# A nanobody against an antibiotic biosynthesis monooxygenase

The binder covers a helical stretch and a neighbouring strand on the surface of an antibiotic biosynthesis monooxygenase from Alphaproteobacteria. Every structure here is computed, and each verdict on binding is a prediction drawn from the modelled interface, with nothing measured.

Target sequence: MISLSAIVPAKPGSEAAMKAALMDMAAYVRDNEPGTVDYYISQGIERPQIFTTYERFTDQAALEAHNGSDAIAKFFEIAQPLLDGEILVFIGSEVSTRADRG

Starting nanobody: EVQLVESGGGLVQPGGSLRLSCTTSTSVSSIFLAGWYRQAPGKQRELVASIMKGGKINYADSMKGRFTISRDNARNTVFLEMNNLTTEDTAVYYCNALHFKGDEYLRSYWGQGTQVTVSS

Computed backbone of the complex, before any changes:
């Protein structure tokens, strides 16, 4: 299981537009990407301009299919002018699962 | 760092054509998403066209059929061919590259822009 964690900073005042773009991406993933096992998006409570994602892929091919999708391109076309700096992206191997909690 | 240099802007009459070029300091085949945006005075910067690393292309709805994005990997250049121009296409056109800085940061780079003016 491959995980991707991202921090997506929106410009102050662009929070609603960034949220909408991220929700459209999540809807596409739900309907079209069986290799994307989970796709979670959150908005900061104290800093609502900061969004985070946590994404789980079955393998490298699933990650590459997600990153090459029309939806990812569309998301970034909308989001690029809304960004307040860099997107932090971390790809990892999952080291714990729900089975670890019984 | 990725540096982007636009060229090919200028003054053109309505109905005319222009070809914009964007030379990049990195391999264009390694750029996650490359594209052209434009900004008219008093308006927000808007997408014109984009091309993904894998070659998939997207156009803003209003540009479909008139504009063509392409790239030349050997010359590290992204092109925008603009046909049947109208006064509404008058704007500064910006090249953009969304590229990984190392393995952990996805960063957007912008050129300085090239002016396109459509006027009779």
């Amino acid at each position: 299981m491959i995980s991707l964690s991202a921090i997506v900073p929106a410009k102050p005042g662009s929070e609603a537009a960034m949220k909408a773009a991220l929700m459209d991406m999540a809807a596409y993933v739900r309907d079209n990407e069986p290799g994307t096992v989970d796709y979670y998006i959150s908005q900061g409570i104290e800093r609502p301009q900061i969004f985070t994602t946590y994404e789980r892929f079955t393998d490298q091919a699933a990650l590459e299919a997600h990153n090459g999708s029309d939806a990812i391109a569309k998301f970034f076309e909308i989001a690029q002018p809304l960004l307040d700096g860099e997107i932090l992206v971390f790809i990892g191997s999952e080291v714990s699962t729900r089975a670890d909690r019984g | 760092e990725v540096q982007l240099v636009e060229s090919g802007g200028g003054l053109v009459q309505p109905g005319g054509s222009l070809r914009l070029s964007c030379t990049t300091s990195t391999s264009v085949s390694s750029i996650f998403l490359a594209g052209w945006y434009r900004q008219a005075p008093g308006k927000q910067r808007e997408l014109v066209a984009s091309i993904m690393k894998g070659g998939k292309i997207n156009y803003a709805d209003s540009m479909k059929g008139r504009f063509t994005i392409s790239r030349d990997n050997a010359r590290n250049t992204v092109f925008l061919e603009m046909n049947n121009l109208t006064t509404e296409d008058t704007a500064v056109y910006y090249c953009n590259a969304l590229h990984f800085k190392g393995d952990e940061y996805l960063r957007s780079y912008w050129g300085q822009g090239t002016q396109v003016t459509v006027s009779s």

Numbering runs sequentially along each chain, without an antibody scheme. The target's helical stretch spans roughly N67 to Q80, and its strand runs from I87 to F90, just after E86. Mutations are always in the binder. Each variant is compared with the template, the best design so far.

## CDR3 between helix and strand

The first variant combines L to I at position 98 with Y to D at position 105. L98 rests against target F76 and Q80, and Y105 against E86 and L88. Relative to the template, predicted binding deteriorates sharply. No reliable bound structure emerges. Aspartate would put negative charge beside E86, and isoleucine branches closer to the backbone than leucine, so either could be responsible.

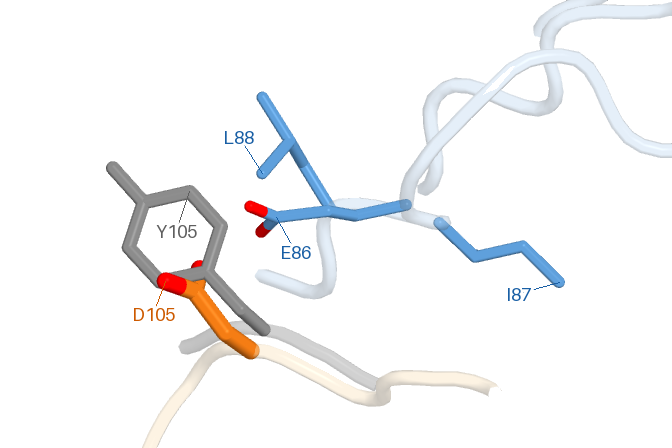
Y to D at position 105 near target E86, I87 and L88, with the old side chain gray, the new one orange and target residues blue. Only one of the repeated predictions is pictured each time, with dashes for its possible hydrogen bonds; only those that persist from model to model count as bonds in the text.

Next come L to E at position 98 and S to F at position 108. L98 contacts target F76 and Q80, while S108 hydrogen-bonds to Q80. The predicted call: far worse. Again the binder has no dependable placement. A charge beside the F76 ring and a bulky replacement for serine are both plausible causes.

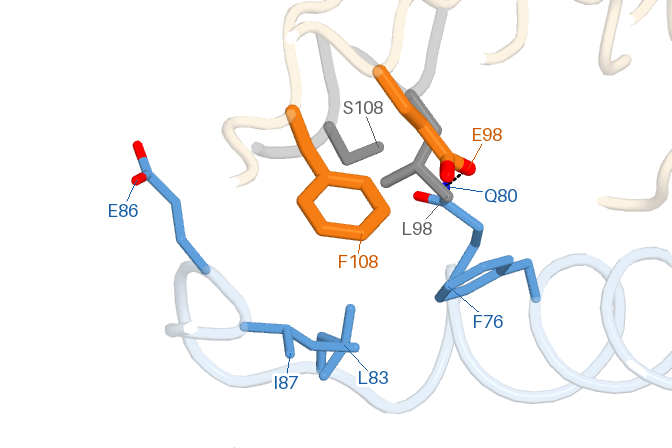
S to F at position 108 and L to E at position 98, with target F76, Q80 and E86.

## CDR2 on the helix, and CDR3 on the strand

M to Q at position 52 replaces a side chain lying against target G68 and A73. This binder is predicted to roughly match the template. Glutamine keeps the A73 contact and hydrogen-bonds to the S69 backbone, while binder L106 loses touch with F76. Gains and losses may cancel.

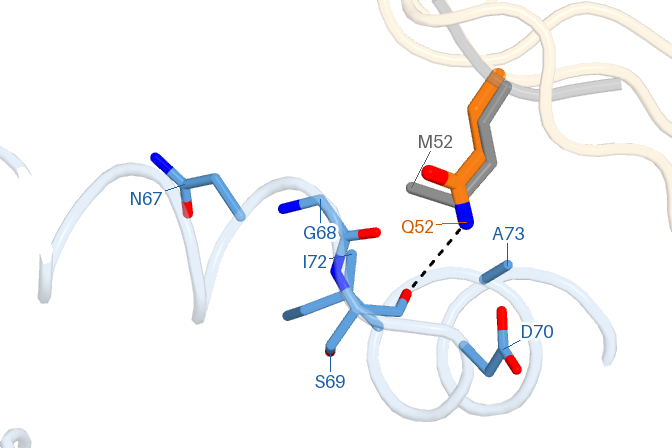
M to Q at position 52, with target G68, S69 and A73.

The following variant pairs K to R at position 56 with E to Y at position 104. K56 forms a salt bridge with target D70; E104 touches F90 and shares a backbone hydrogen bond with V89. Predicted binding persists essentially unchanged. Arginine keeps the bridge and adds a hydrogen bond to the G68 backbone, while tyrosine simply repeats the glutamate's contacts.

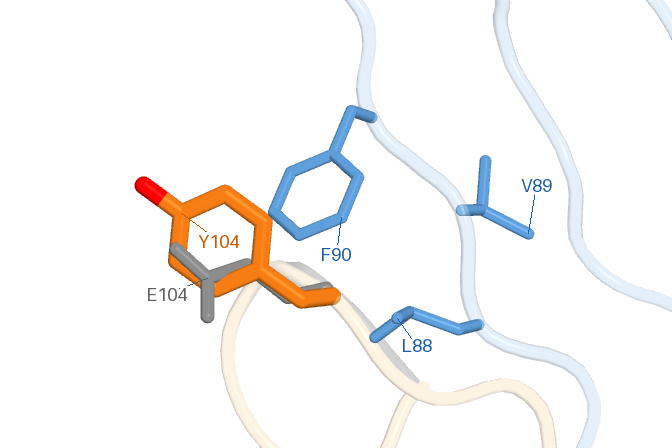
E to Y at position 104, with target L88, V89 and F90.

M to L at position 52 comes with N to F at position 58. M52 touches target G68 and A73, and N58 hydrogen-bonds to E77. The computed call: no real difference. Leucine retains only G68, and phenylalanine settles against D70 and A73. Both position 58 and binder S50 lose their bonds to E77, which may offset the ring's new contacts.

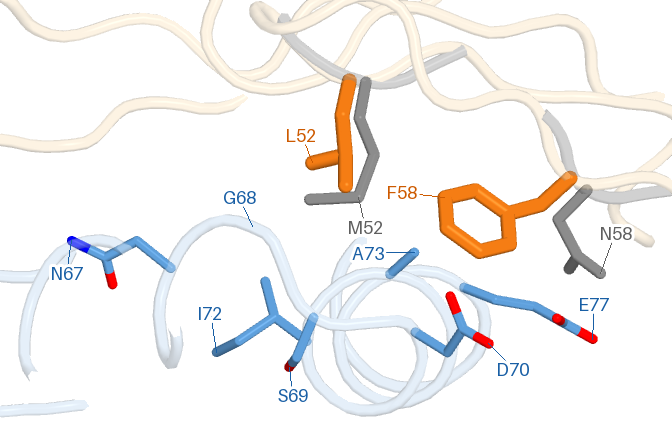
M to L at position 52 and N to F at position 58, with target G68, D70, A73 and E77.

Another variant takes M to L at position 52 and N to Y at position 58, again replacing the contacts with target G68 and A73 and the bond to E77. This binder is predicted to outbind the template, and both mutations carry forward. Tyrosine lies along A73 and K74 and hydrogen-bonds to E77, although binder Y37 and S50 lose their bonds to that residue. Only a hydroxyl separates this variant from the previous one, suggesting that the site rewards a ring that can also donate a hydrogen bond.

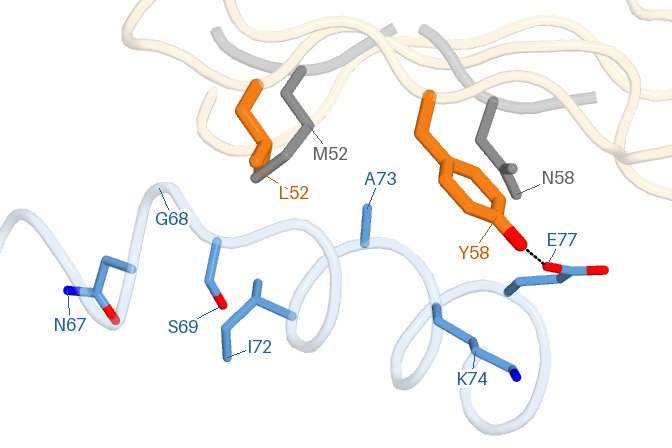
M to L at position 52 and N to Y at position 58, with target G68, A73, K74 and E77.

L to P at position 52 is joined by L to R at position 106. L52 touches target G68; L106 leans on F76 and bonds backbone to backbone with I87. Predicted binding deteriorates severely, and no trustworthy complex is found. Proline may distort CDR2, or arginine may bring charge into a nonpolar spot.

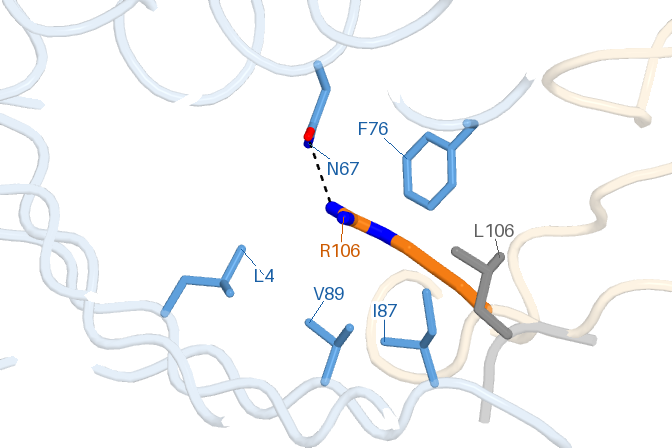
L to R at position 106, with target F76, I87 and V89.

K to R at position 56 now appears alone, at the salt bridge to target D70. The predicted call: about the same, so lysine stays. Arginine preserves the bridge and again reaches the G68 backbone, but that extra bond appears to be worth little by itself.

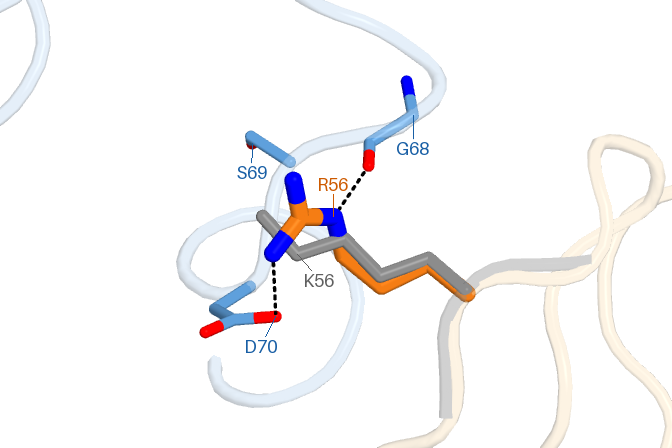
K to R at position 56, with target G68, S69 and D70.

## Around the acidic residues E86, E77 and D70

R to Y at position 107 replaces a residue that lies against target E86 and forms a salt bridge with it. This binder is predicted to underperform the template. Tyrosine still touches E86, and binder Y58 gains contact with E77, but the bridge is gone. Positive charge probably matters here.

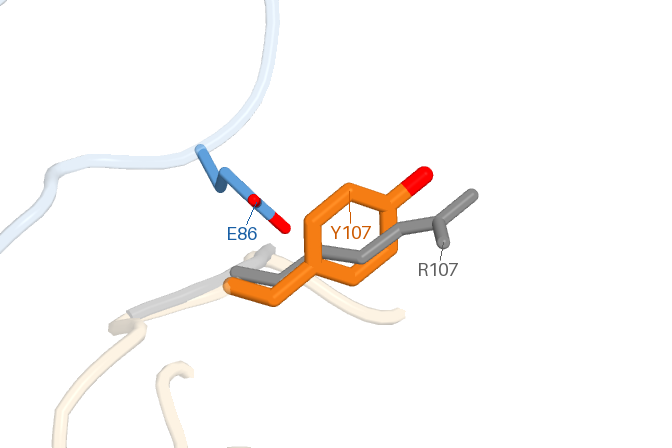
R to Y at position 107, with target E86.

S to R at position 50 enlarges a residue that only grazes target A73. Predicted binding deteriorates greatly. Arginine reaches F76 and hydrogen-bonds to its backbone and to Q80, and binder Y58 gains contact with E77. However, binder L33 loses A73 and L106 loses F76. The long, charged side chain seems to disrupt nonpolar contacts worth more than its new bonds.

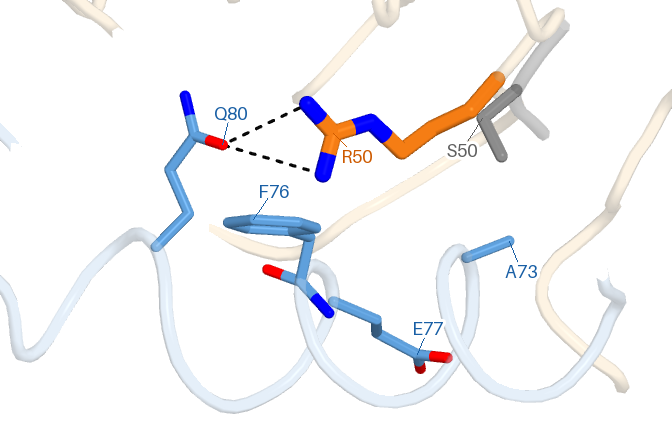
S to R at position 50, with target A73, F76, E77 and Q80.

K to R at position 56 returns alongside G to D at position 102. K56 pairs with target D70, while G102 has no lasting target contact. The computed call: better, and both mutations enter the template. R56 bonds to D70 and G68 as before, and D102 makes no stable contact. Since arginine alone made no difference on this template, the aspartate appears to contribute, by itself or in combination. The contacts do not explain how.

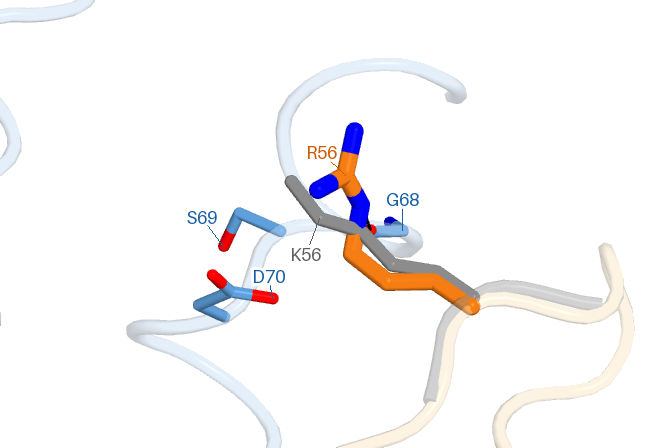
K to R at position 56, with target G68, S69 and D70.

## The strand edge and the F76 patch

E to I at position 104 changes the residue that touches target F90 and bonds to the V89 backbone. This binder is predicted to outbind the template and replaces it. Isoleucine keeps both interactions and adds L88, while binder R56 picks up S69. A branched nonpolar side chain suits strands and likely fits the L88 and F90 surface better than glutamate or the earlier tyrosine, neither of which engaged L88.

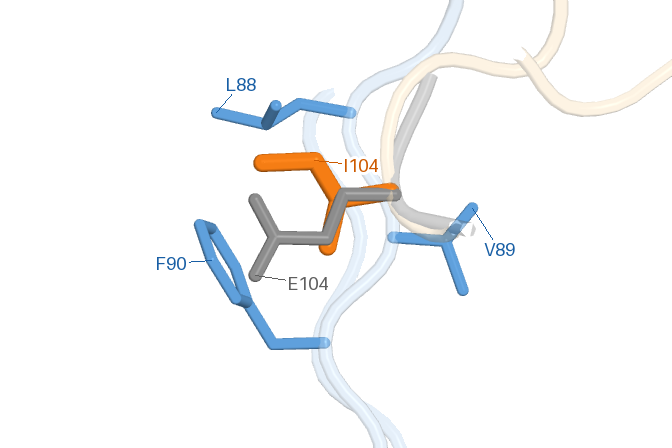
E to I at position 104, with target L88, V89 and F90.

L to I at position 106 accompanies S to P at position 108. In this template, L106's only steady contact is its backbone bond to target I87, and S108 just brushes Q80. Predicted binding deteriorates steeply. Isoleucine keeps the bond and meets F76 and V89, proline skims Q80 and G85, and binder R56 loses S69. These contacts hardly explain the drop; either mutation might strain the loop.

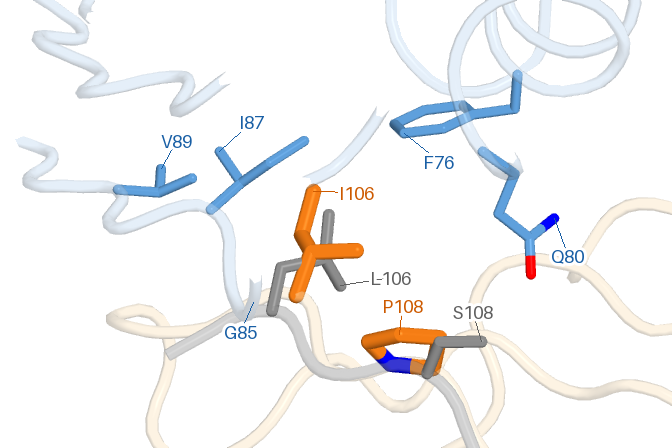
L to I at position 106 and S to P at position 108, with target F76, Q80, I87 and V89.

F to W at position 32 enlarges a CDR1 ring nestled against target N67, I72 and F76. The predicted call: worse. Tryptophan touches the same residues, but binder R56 loses its G68 bond and S69 contact. The larger ring may nudge neighbouring CDR2 out of position.

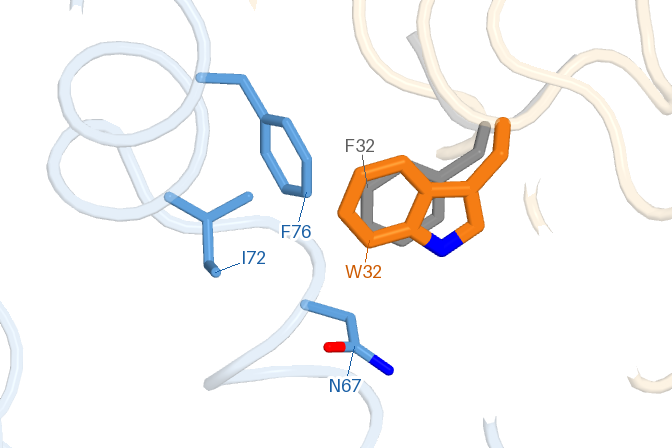
F to W at position 32, with target N67, I72 and F76.

R to Y at position 56 is combined with F to D at position 100. R56 engages target G68, S69 and D70, and F100 rests on V89. This binder is predicted to fall far short of the template, with no credible docked arrangement. One mutation removes a salt bridge and the other puts charge at a nonpolar contact; their effects cannot be separated.

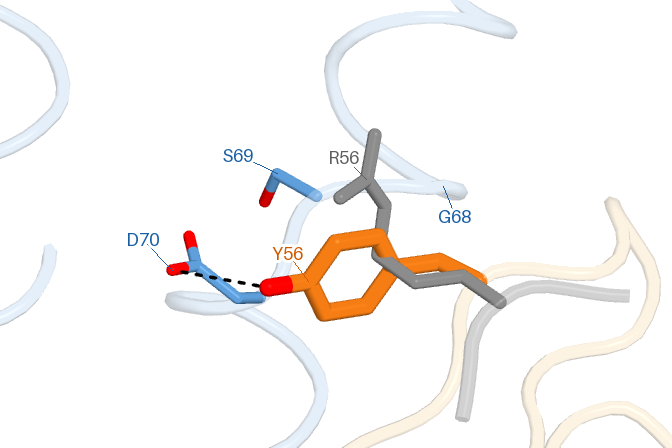
R to Y at position 56, with target G68, S69 and D70.

L to F at position 106 alters the residue bonded to the target's I87 backbone. Predicted binding deteriorates heavily. Phenylalanine keeps that bond and presses against F76, I87 and V89, but binder F32 loses I72, Y37 loses a hydrogen bond to Q80, and R56 loses S69. The ring may act as a wedge, gaining local contacts while loosening others.

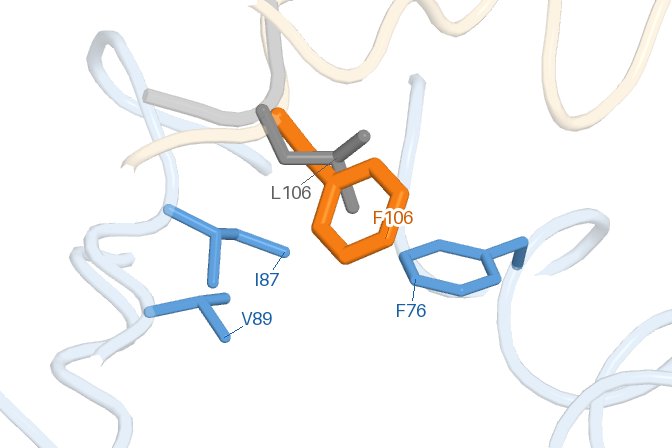
L to F at position 106, with target F76, I87 and V89.

## CDR3 beside Q80 and E86

L to G at position 98 removes a side chain that sits against target F76. The computed call: much worse. No convincing bound structure remains. Glycine probably leaves a gap and makes the loop more flexible. This single mutation shows that the leucine matters in the model, consistent with both earlier variants that replaced it.

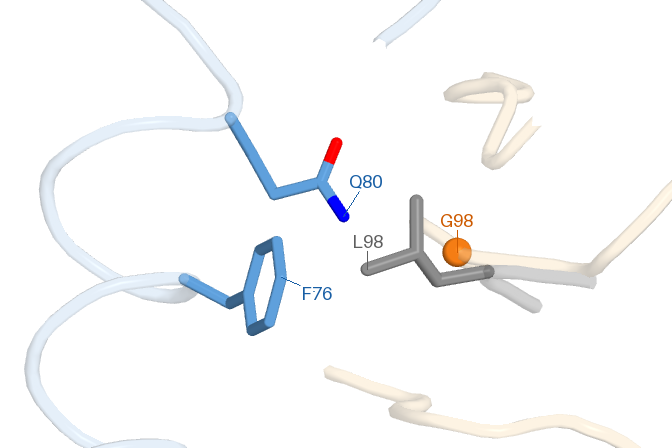
L to G at position 98, with target F76 and Q80.

K to R at position 101 comes with S to G at position 108. K101, which paired with target E86 in the starting design, has no persistent contact in this template, and S108 only grazes Q80. This binder is predicted to outbind the template, and both mutations are kept. R101 forms a salt bridge with E86, G108 remains marginal to Q80, and binder L33 regains A73. The restored bridge or added backbone freedom could explain the gain, but neither is isolated.

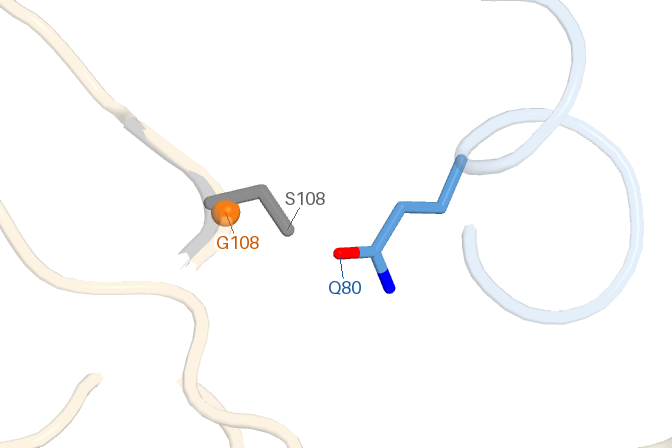
S to G at position 108, with target Q80.

## The complete interface

That last variant is the best overall, with a confidently modelled interface and predicted binding far better than the start. It carries L52, R56, Y58, R101, D102, I104 and G108.

Final nanobody: EVQLVESGGGLVQPGGSLRLSCTTSTSVSSIFLAGWYRQAPGKQRELVASILKGGRIYYADSMKGRFTISRDNARNTVFLEMNNLTTEDTAVYYCNALHFRDDIYLRGYWGQGTQVTVSS

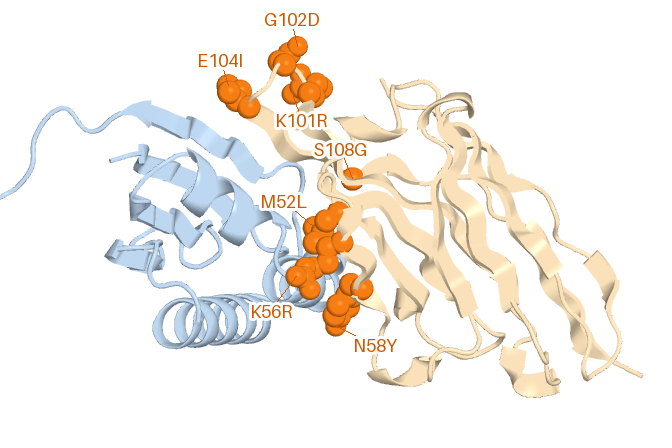
The final complex, with the target pale blue, the binder pale orange and side chains that differ from the start as orange spheres.

The predictions favor a closely fitted nonpolar centre on target F76, supplied by binder F32, L33, L98 and L106. Along the target strand, they favor backbone bonds from positions 104 and 106 to V89 and I87, with isoleucine at 104 covering L88 and F90. On the helix, they favor tyrosine at 58 bonding to E77, while binder Y37 and N96 remain as partners for Q80.

Around this centre, the preferred designs set positive side chains against target acids: position 56 at D70, and 101 and 107 at E86. They also retain F100 and Y105 and include D102 and G108, though none of these is tested alone.

The predictions argue against enlarging positions 32, 50 or 106, stripping the side chain from 98, or removing the charge at 107. Extra contacts at one residue appear to be a poor trade when they disturb the fit elsewhere.